# Substitutions in a nanobody against phosphoribosylpyrophosphate synthetase

The target is phosphoribosylpyrophosphate synthetase from Bacteroidota, possibly a single domain of it.

Target sequence: MTKRSYTSLSEAVNDLVKEGYKENFRSEIDFIKALHSGHTYKPEDLVITEIFRFEGMTNPADSTELFVIETKDGVRGTMVVSFGAKHSQNEDLIRRIEVNRNSF

Starting nanobody (both chains are numbered sequentially): QVQLVESGGGLVQAGGSLKVSCAASGRSSGLVVMAWFRQAPGKEREFVSGIVGFFIIKYADSVKGRFTISRDNTKNTVSLQMDSLKPEDTAVYYCAAAYNLTGNIVSEEAYDYWGQGTQVTVSS

Co-folded model of the target and the binder:
Amino acid sequence: MTKRSYTSLSEAVNDLVKEGYKENFRSEIDFIKALHSGHTYKPEDLVITEIFRFEGMTNPADSTELFVIETKDGVRGTMVVSFGAKHSQNEDLIRRIEVNRNSF
Amino acid sequence: QVQLVESGGGLVQAGGSLKVSCAASGRSSGLVVMAWFRQAPGKEREFVSGIVGFFIIKYADSVKGRFTISRDNTKNTVSLQMDSLKPEDTAVYYCAAAYNLTGNIVSEEAYDYWGQGTQVTVSS
């Protein structure tokens, strides 16, 4: 298994799309939405298999993470998660997503 | 390159509390996973608790409800508050870290950087 390394969020997303991670997930108030299909998921229906972190250039507290996600029904995609003062994502919902990784 | 240094270990009576801390230096702001492992004499090193990403937290069942992990991103420090300590918690506590989530976070293989360890001894 080759470890992946990326210097930017766009590089990571582009590479993951090429590898079949084509869905774009977004955390809503009570569910995770697949933006391309429109399907909604409970956090218990998802697993995070990889996380990449990208630091904010001006303020490190504004860092971004890219979650690599697989669903129970076999959908693969990514979700952008932000940390810092200007976020609308539901942190309690995201904390319920299982982090479970086989080989990379 | 990351360097991890544990502190705060010591001797404490059963039922007491102790806080251990791990300072990360070098290229430490990009660490996605930081965790605590422990190794008792004659036993394999085992996962205790970890922080994944900004705010995802996991605990081993044996410490759940008694131990609290926290991370201070401005100081690049992860801490483990250990309450209601038992003699069974006696071990060397190791800080571990990785830039990316790789493998199962309870497995030693998921971590690239390790501290030297700090001894926690719980007397009856």

All structures and binding changes described here are computed predictions, not measurements.

## N100E+N104R

With N100E+N104R applied to CDR3, binding is predicted to be reduced, and the starting design remains the incumbent. Originally, binder N100 hydrogen-bonds to the backbone of target R4 and rests against target F52, while binder N104 only grazes target N100 and R101. The candidate cannot be placed reliably on the target, so its contacts are unknown and neither new charge can be singled out.

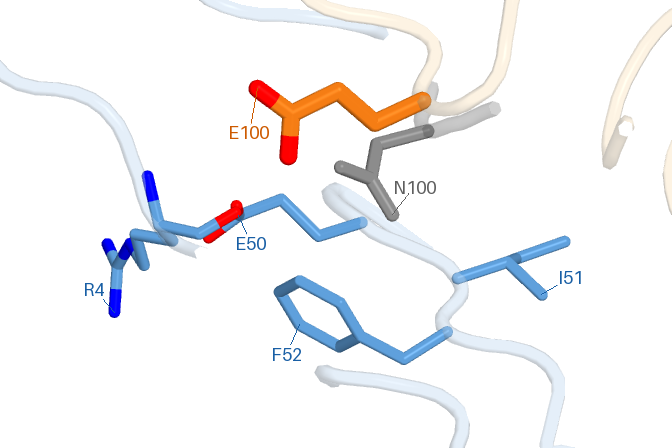
N100E near target R4, E50, I51 and F52, with the old side chain in gray, the new one in orange and target residues in blue. Only one of the repeated predictions is pictured each time, with dashes for its possible hydrogen bonds; the text counts only contacts that most of the models share.

## G103N

Grafting G103N onto the incumbent leaves its predicted grip about unchanged, and the substitution is dropped. This CDR3 position skims target R101 as glycine and target S103 as asparagine. Binder N73 gains a hydrogen bond to target R53, but binder L31 and V32 lose contact with that arginine and binder N100 leaves target F52. These shifts may roughly cancel.

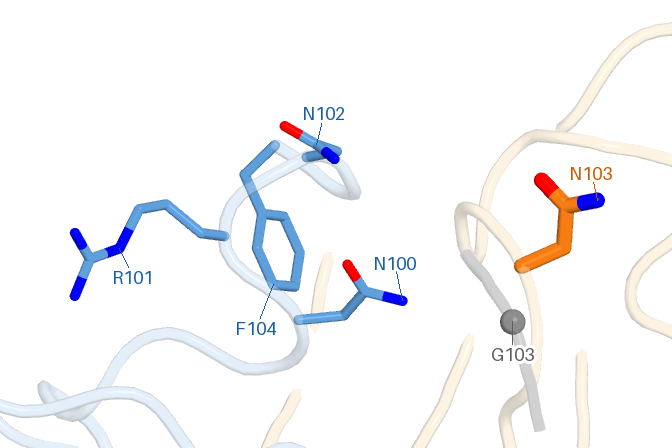
G103N with target N100, R101, N102 and F104.

## K58R

As a result of K58R, predicted affinity increases, and this candidate becomes the incumbent. The CDR2 lysine has no persistent partner, whereas arginine hydrogen-bonds to the backbone of target R95 and I97, where a helix gives way to a loop. The charge is the same, so the gain probably comes from the guanidinium group's reach and its ability to donate to several carbonyls at once.

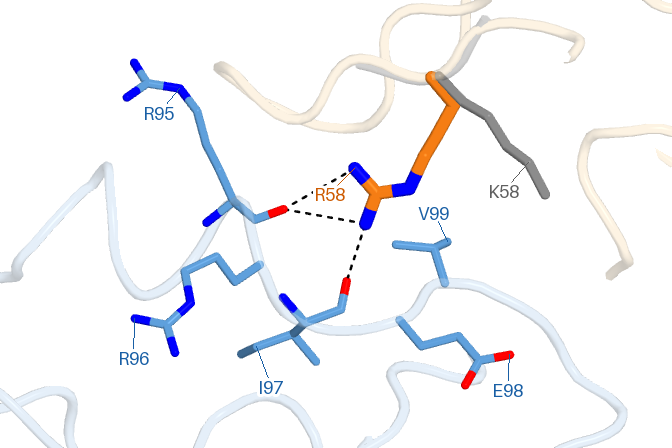
K58R beside target R95, R96, I97, E98 and V99.

## G30L

With G30L applied, binding is presumably maintained, and the incumbent stands. The CDR1 glycine makes a backbone hydrogen bond to target E55; leucine instead lies against target R53 and E55. Trading a polar bond for packing against charged side chains appears to be an even exchange.

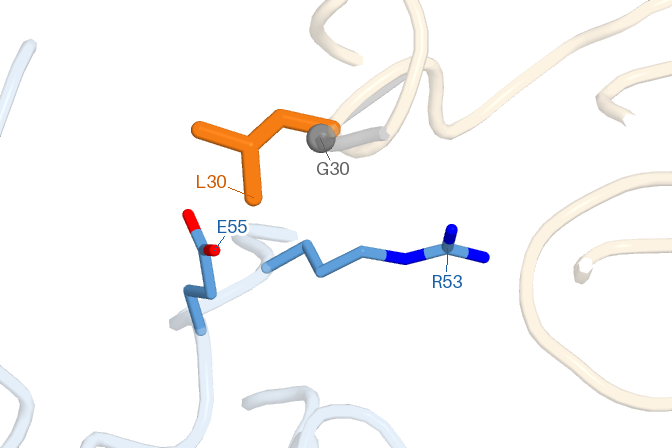
G30L with target R53 and E55.

## N100A

Grafting N100A onto the incumbent improves its modelled grip, and the substitution is carried forward. In CDR3, both asparagine and alanine touch target F52, and the asparagine's earlier bond to target R4 is already absent in the incumbent. Binder L101 loses contact with target V99. The contacts do not explain the gain, although a methyl group may be cheaper to bury beside an aromatic ring than an unpaired amide.

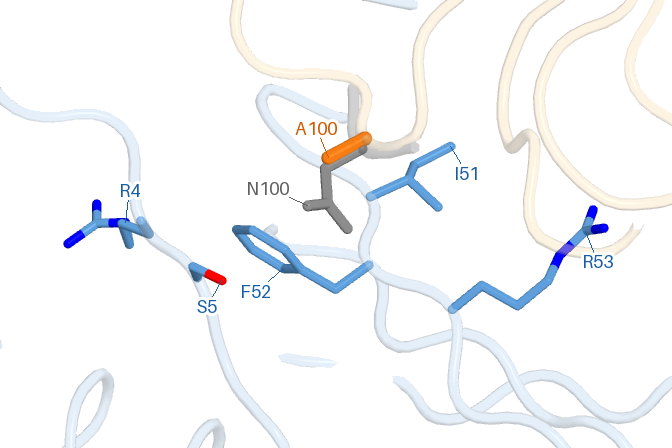
N100A near target R4, I51, F52 and R53.

## V106L

As a result of V106L, computed affinity increases, giving a new incumbent. Valine at this CDR3 position makes no lasting contact, but the longer leucine reaches target R101, and binder T102 also comes to rest on target K3. Arginine has an aliphatic stem that can support a nonpolar neighbor, which may account for the benefit.

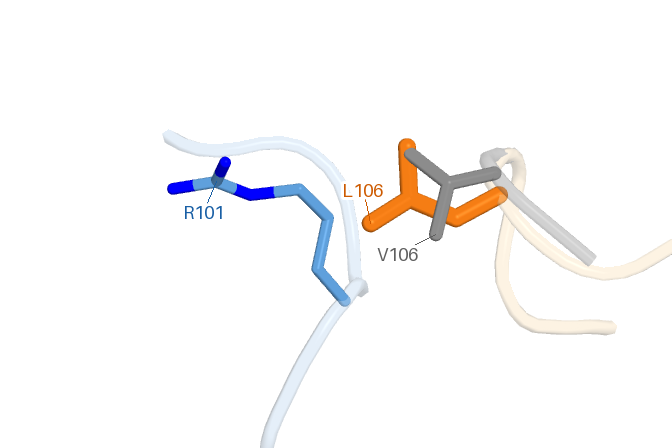
V106L with target R101.

## F55S+N104D

With F55S+N104D applied, predicted binding is sharply reduced, and the pair is discarded. In CDR2, F55 covers target V81 and the helical residues E91, I94 and R95, with a backbone hydrogen bond to R95; serine merely brushes E91 and R95. In CDR3, N104 lies along target R101 and bonds to its backbone, whereas aspartate only grazes target N100. Binder F54 also loses target T64 and S82, and binder I105 loses target V99. Both sites deteriorate, so this candidate cannot apportion the loss.

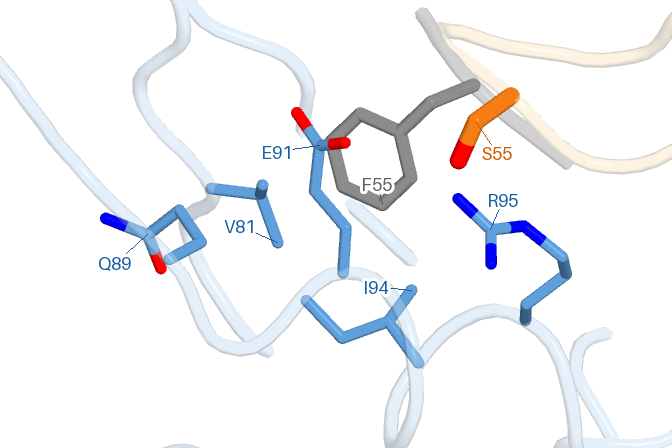
F55S with target V81, E91, I94 and R95.

## L31T+T102L

Grafting L31T+T102L onto the incumbent leaves its expected grip much the same, and neither is retained. CDR1 position 31 bonds to target R53 through its backbone, which threonine supplies just as leucine does. In CDR3, L102 takes over the threonine's contacts with target K3, E50 and F52. Although binder I105 slips off target V99, both substituted positions appear tolerant.

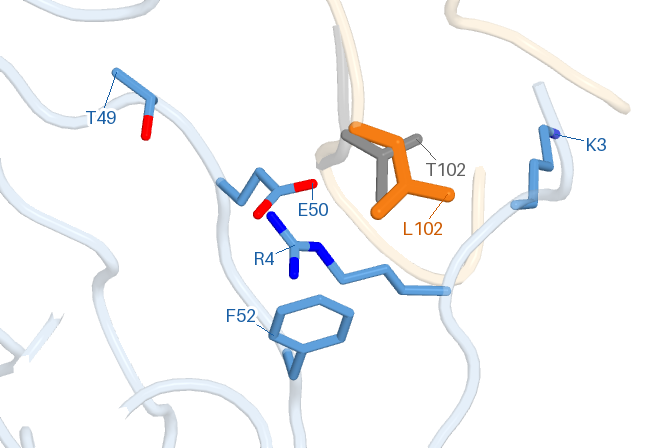
T102L beside target K3, E50 and F52.

## V32I

As a result of V32I, predicted affinity decreases steeply, so valine stays. This CDR1 residue sits against I51 and R53 on a target strand, and isoleucine keeps only I51. Binder L101 regains target V99, but binder G30, F54 and A100 lose their contacts with target E55, V81 and F52, respectively. Such scattered losses from one added carbon suggest a tight site where extra bulk displaces the surrounding loops.

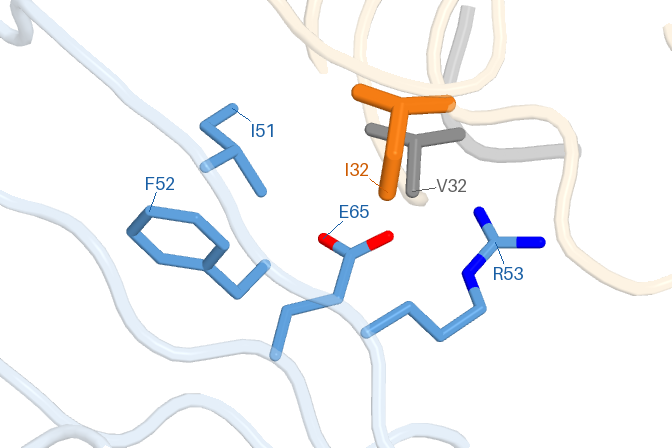
V32I with target I51, F52, R53 and E65.

## F55S

With F55S applied alone, binding is predicted to be greatly reduced, and the incumbent is kept. Serine preserves the backbone bond to target R95 and touches target E91, but gives up the ring's packing with target V81, I94 and R95. Binder F54 loses target S82, while binder V52 gains target I51. F55S thus suffices for a large loss without N104D, most likely by uncovering a hydrophobic patch.

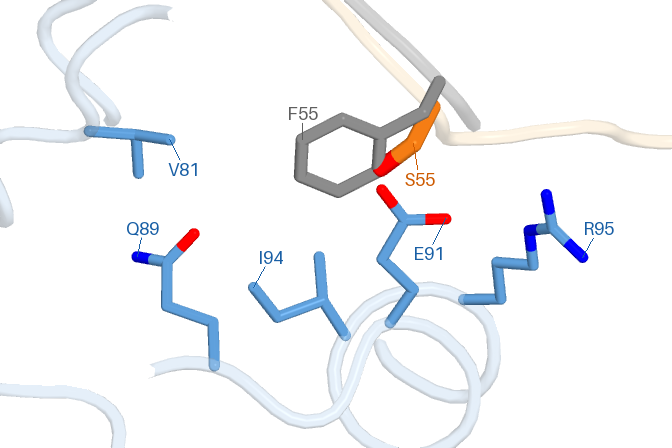
F55S near target V81, Q89, E91, I94 and R95.

## F55N+T102V

Grafting F55N+T102V onto the incumbent loosens its modelled grip, and the pair is set aside. Binder N55 hydrogen-bonds to target E91 and leans on R95, but lacks the phenylalanine's contacts with V81 and I94 and its backbone bond to R95. Binder V102 retains the threonine's partners, target K3, E50 and F52. Neither substitution is isolated here, but the serine result points to F55N: a polar bond seems a poor replacement for the buried ring.

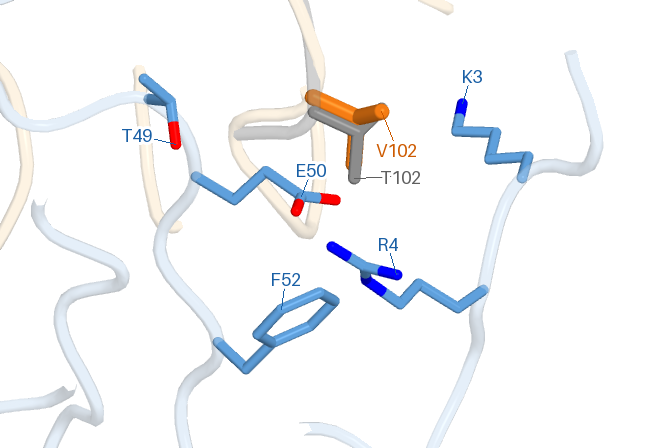
T102V beside target K3, E50 and F52.

## L101F

As a result of L101F, computed affinity decreases, and leucine is retained. This CDR3 residue rests on target I51 and pairs with it backbone to backbone. Phenylalanine preserves both interactions and adds target T49, E50 and V99, while binder G103 and N104 gain hydrogen bonds to target T49 and N100. However, binder S29 loses a backbone bond to target R53, and binder T102 leaves target F52. The broader contact does not explain the decline; the ring may fit only by shifting its neighbors.

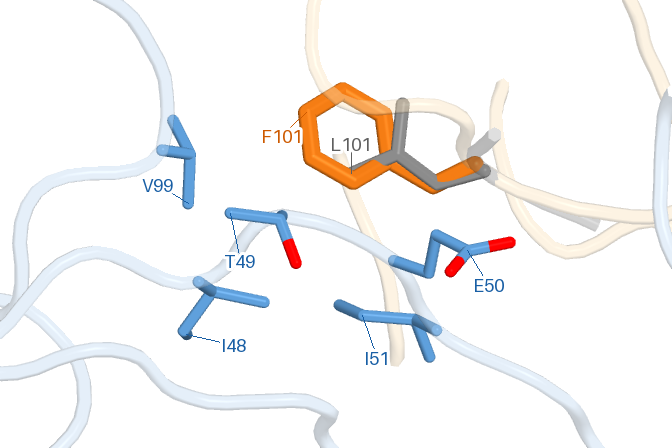
L101F with target I48, T49, E50, I51 and V99.

## G53D

With G53D applied, binding is expected to be strongly reduced, so the incumbent stands. The CDR2 glycine lightly touches target I51, R53 and E65. Aspartate forms a salt bridge with target R53 but also sits close to the negative E65. Binder F55 gains target F83, yet binder L31 loses its bond to target R53, and binder F54 loses target R53 and S63. Repulsion and crowding plausibly outweigh the new ion pair.

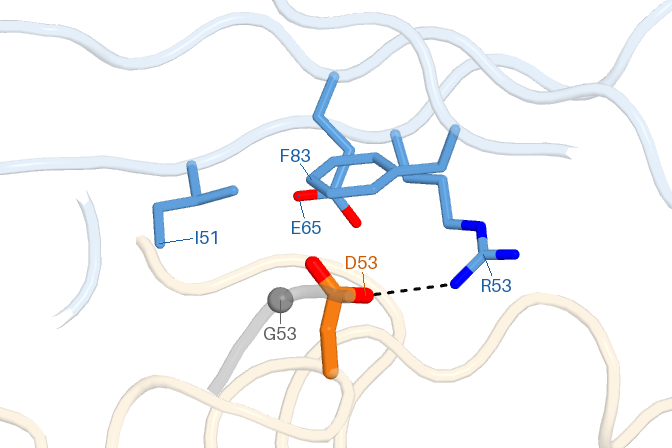
G53D among target I51, R53, E65 and F83.

## I57T+I105Y

Grafting I57T+I105Y onto the incumbent improves its predicted grip, and both are carried forward. CDR2 position 57 has no stable target contact with either side chain. In CDR3, Y105 keeps the isoleucine's packing with target V99 and adds a backbone hydrogen bond to target N100. This makes I105Y the more obvious source of the gain, although an indirect contribution from I57T cannot be excluded.

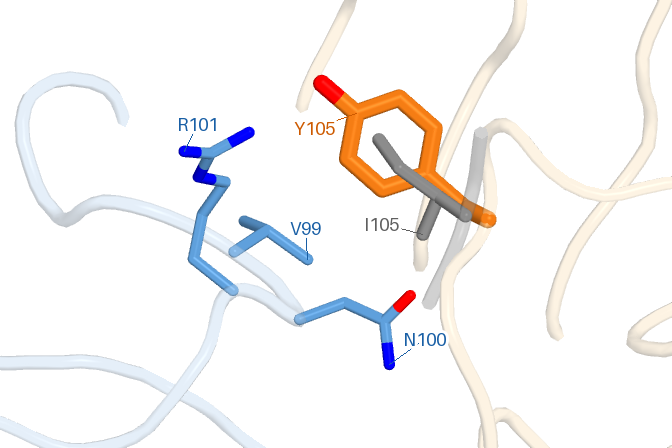
I105Y with target V99, N100 and R101.

## I56K

As a result of I56K, predicted affinity falls heavily, and isoleucine stays. This CDR2 residue nestles against target F67 and V99. Lysine keeps V99, abandons F67 and bonds to the backbone of target I94, R95 and I97. Binder R58 loses its bonds to that same stretch and forms a salt bridge with target E98, while binder V52 gains target V99 and binder F54 loses target S82. Lysine appears to put charge into a nonpolar site while competing for carbonyls that R58 already satisfies.

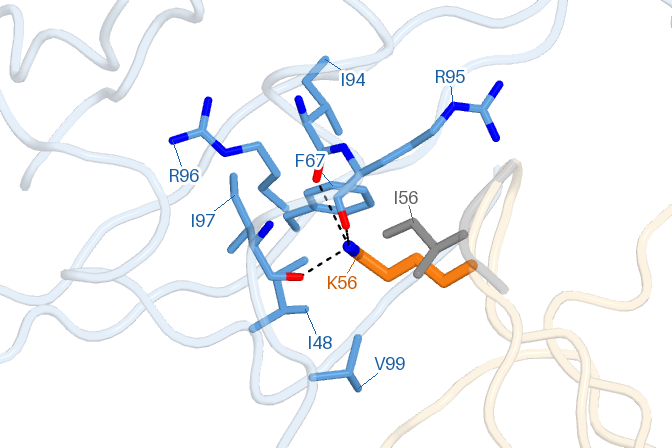
I56K with target F67, I94, R95, I97 and V99.

## Y99D

With Y99D applied, binding is presumably maintained, and the incumbent is unchanged. Neither tyrosine nor aspartate at this CDR3 position engages the target consistently. Binder L101 picks up target E50 and binder S29 loses its backbone bond to target R53, with little apparent net effect.

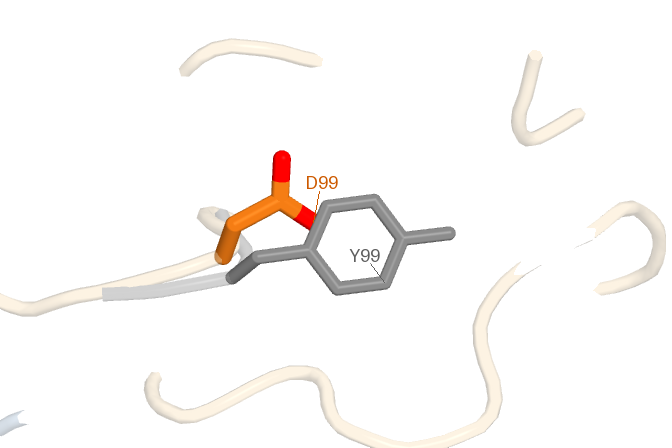
Y99D, with no target residue close enough to be drawn.

## Y105W

Grafting Y105W onto the incumbent markedly loosens its computed grip, so tyrosine is kept. Tryptophan still lies against target V99 and bonds to its backbone, but the main-chain hydrogen bonds from binder residues 105 and 103 to target N100 both disappear. The larger indole may push this part of CDR3 out of alignment with the target loop.

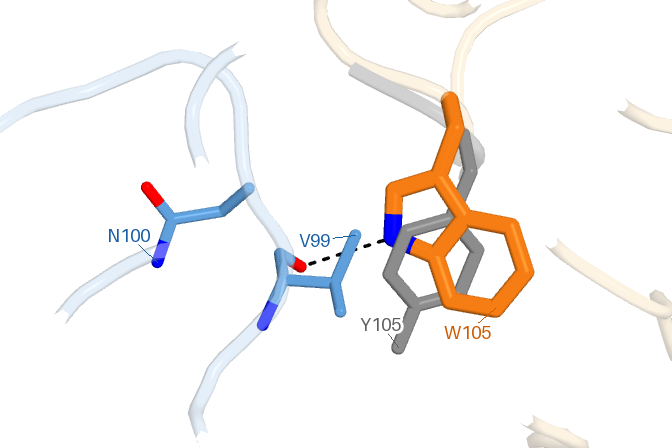
Y105W beside target V99 and N100.

## Y99D+A110L

As a result of Y99D+A110L, predicted affinity increases, and this candidate becomes the incumbent. Binder position 99 again has no lasting contact. Also in CDR3, A110 does not engage the target, and leucine only just reaches target K3. Binder L101 gains target E50 and V99, while binder S29 loses its bond to target R53. Because Y99D alone is neutral, the gain depends on A110L, by itself or in combination. The faint K3 contact hardly explains it, and an effect on loop shape is possible.

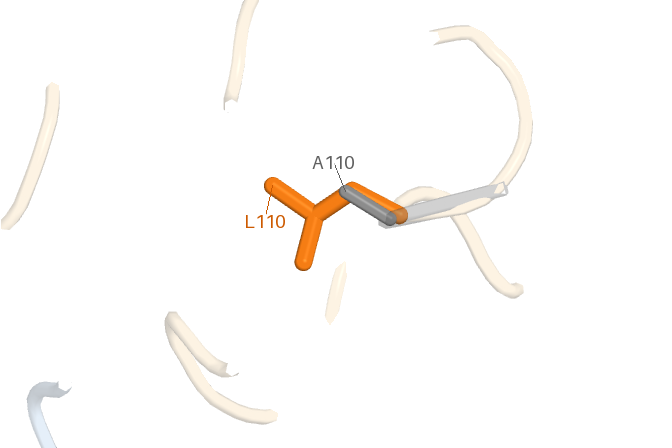
A110L, with no target residue close enough to be drawn.

## Final design and the target's preferences

The best design carries I57T+K58R+Y99D+N100A+I105Y+V106L+A110L. It is predicted to bind far better than the starting nanobody, and its interface is modelled with confidence.

Final sequence: QVQLVESGGGLVQAGGSLKVSCAASGRSSGLVVMAWFRQAPGKEREFVSGIVGFFITRYADSVKGRFTISRDNTKNTVSLQMDSLKPEDTAVYYCAAADALTGNYLSEELYDYWGQGTQVTVSS

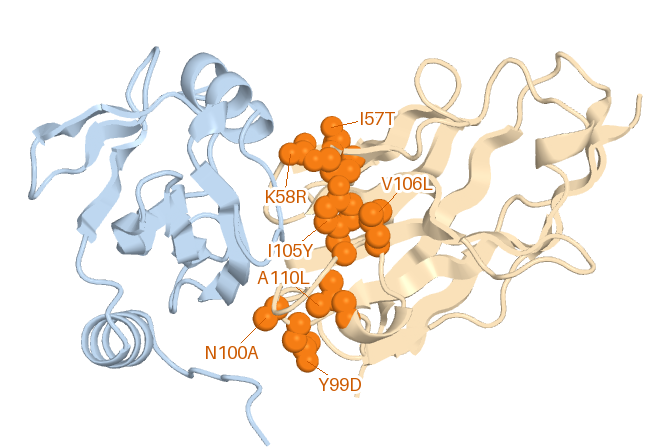
The final complex, with the target in pale blue, the binder in pale orange and side chains that differ from the start as orange spheres.

The predictions favor a hydrophobic core in CDR2. Binder F54, never varied, spans target R53, S63 to E65 and V81 to F83. Position 55 favors phenylalanine against target V81 and the helix bearing I94 and R95, and position 56 favors isoleucine against target F67, I94 and V99. Beside them, arginine at 58 suits the backbone of target R95 and I97.

Along the target's I51 to R53 strand, the models prefer compact binder residues: valine at 32, glycine at 53, alanine at 100 and leucine rather than phenylalanine at 101. Binder residues 31 and 101 secure this strand through main-chain bonds. Further along CDR3, tyrosine at 105 suits target V99, and D112 keeps its salt bridge with target K3. Leucines at 106 and 110 are favored, although neither holds a firm contact in the final model. Binder positions 30, 31, 99, 102 and 103 tolerate the changes tried in neutral candidates.

The predictions argue against small polar residues at binder position 55, lysine at 56, an acid at 53 near target E65, and added bulk at 32, at 101 or beyond tyrosine at 105. A new hydrogen bond or salt bridge seems to help little when it displaces existing packing or backbone bonds.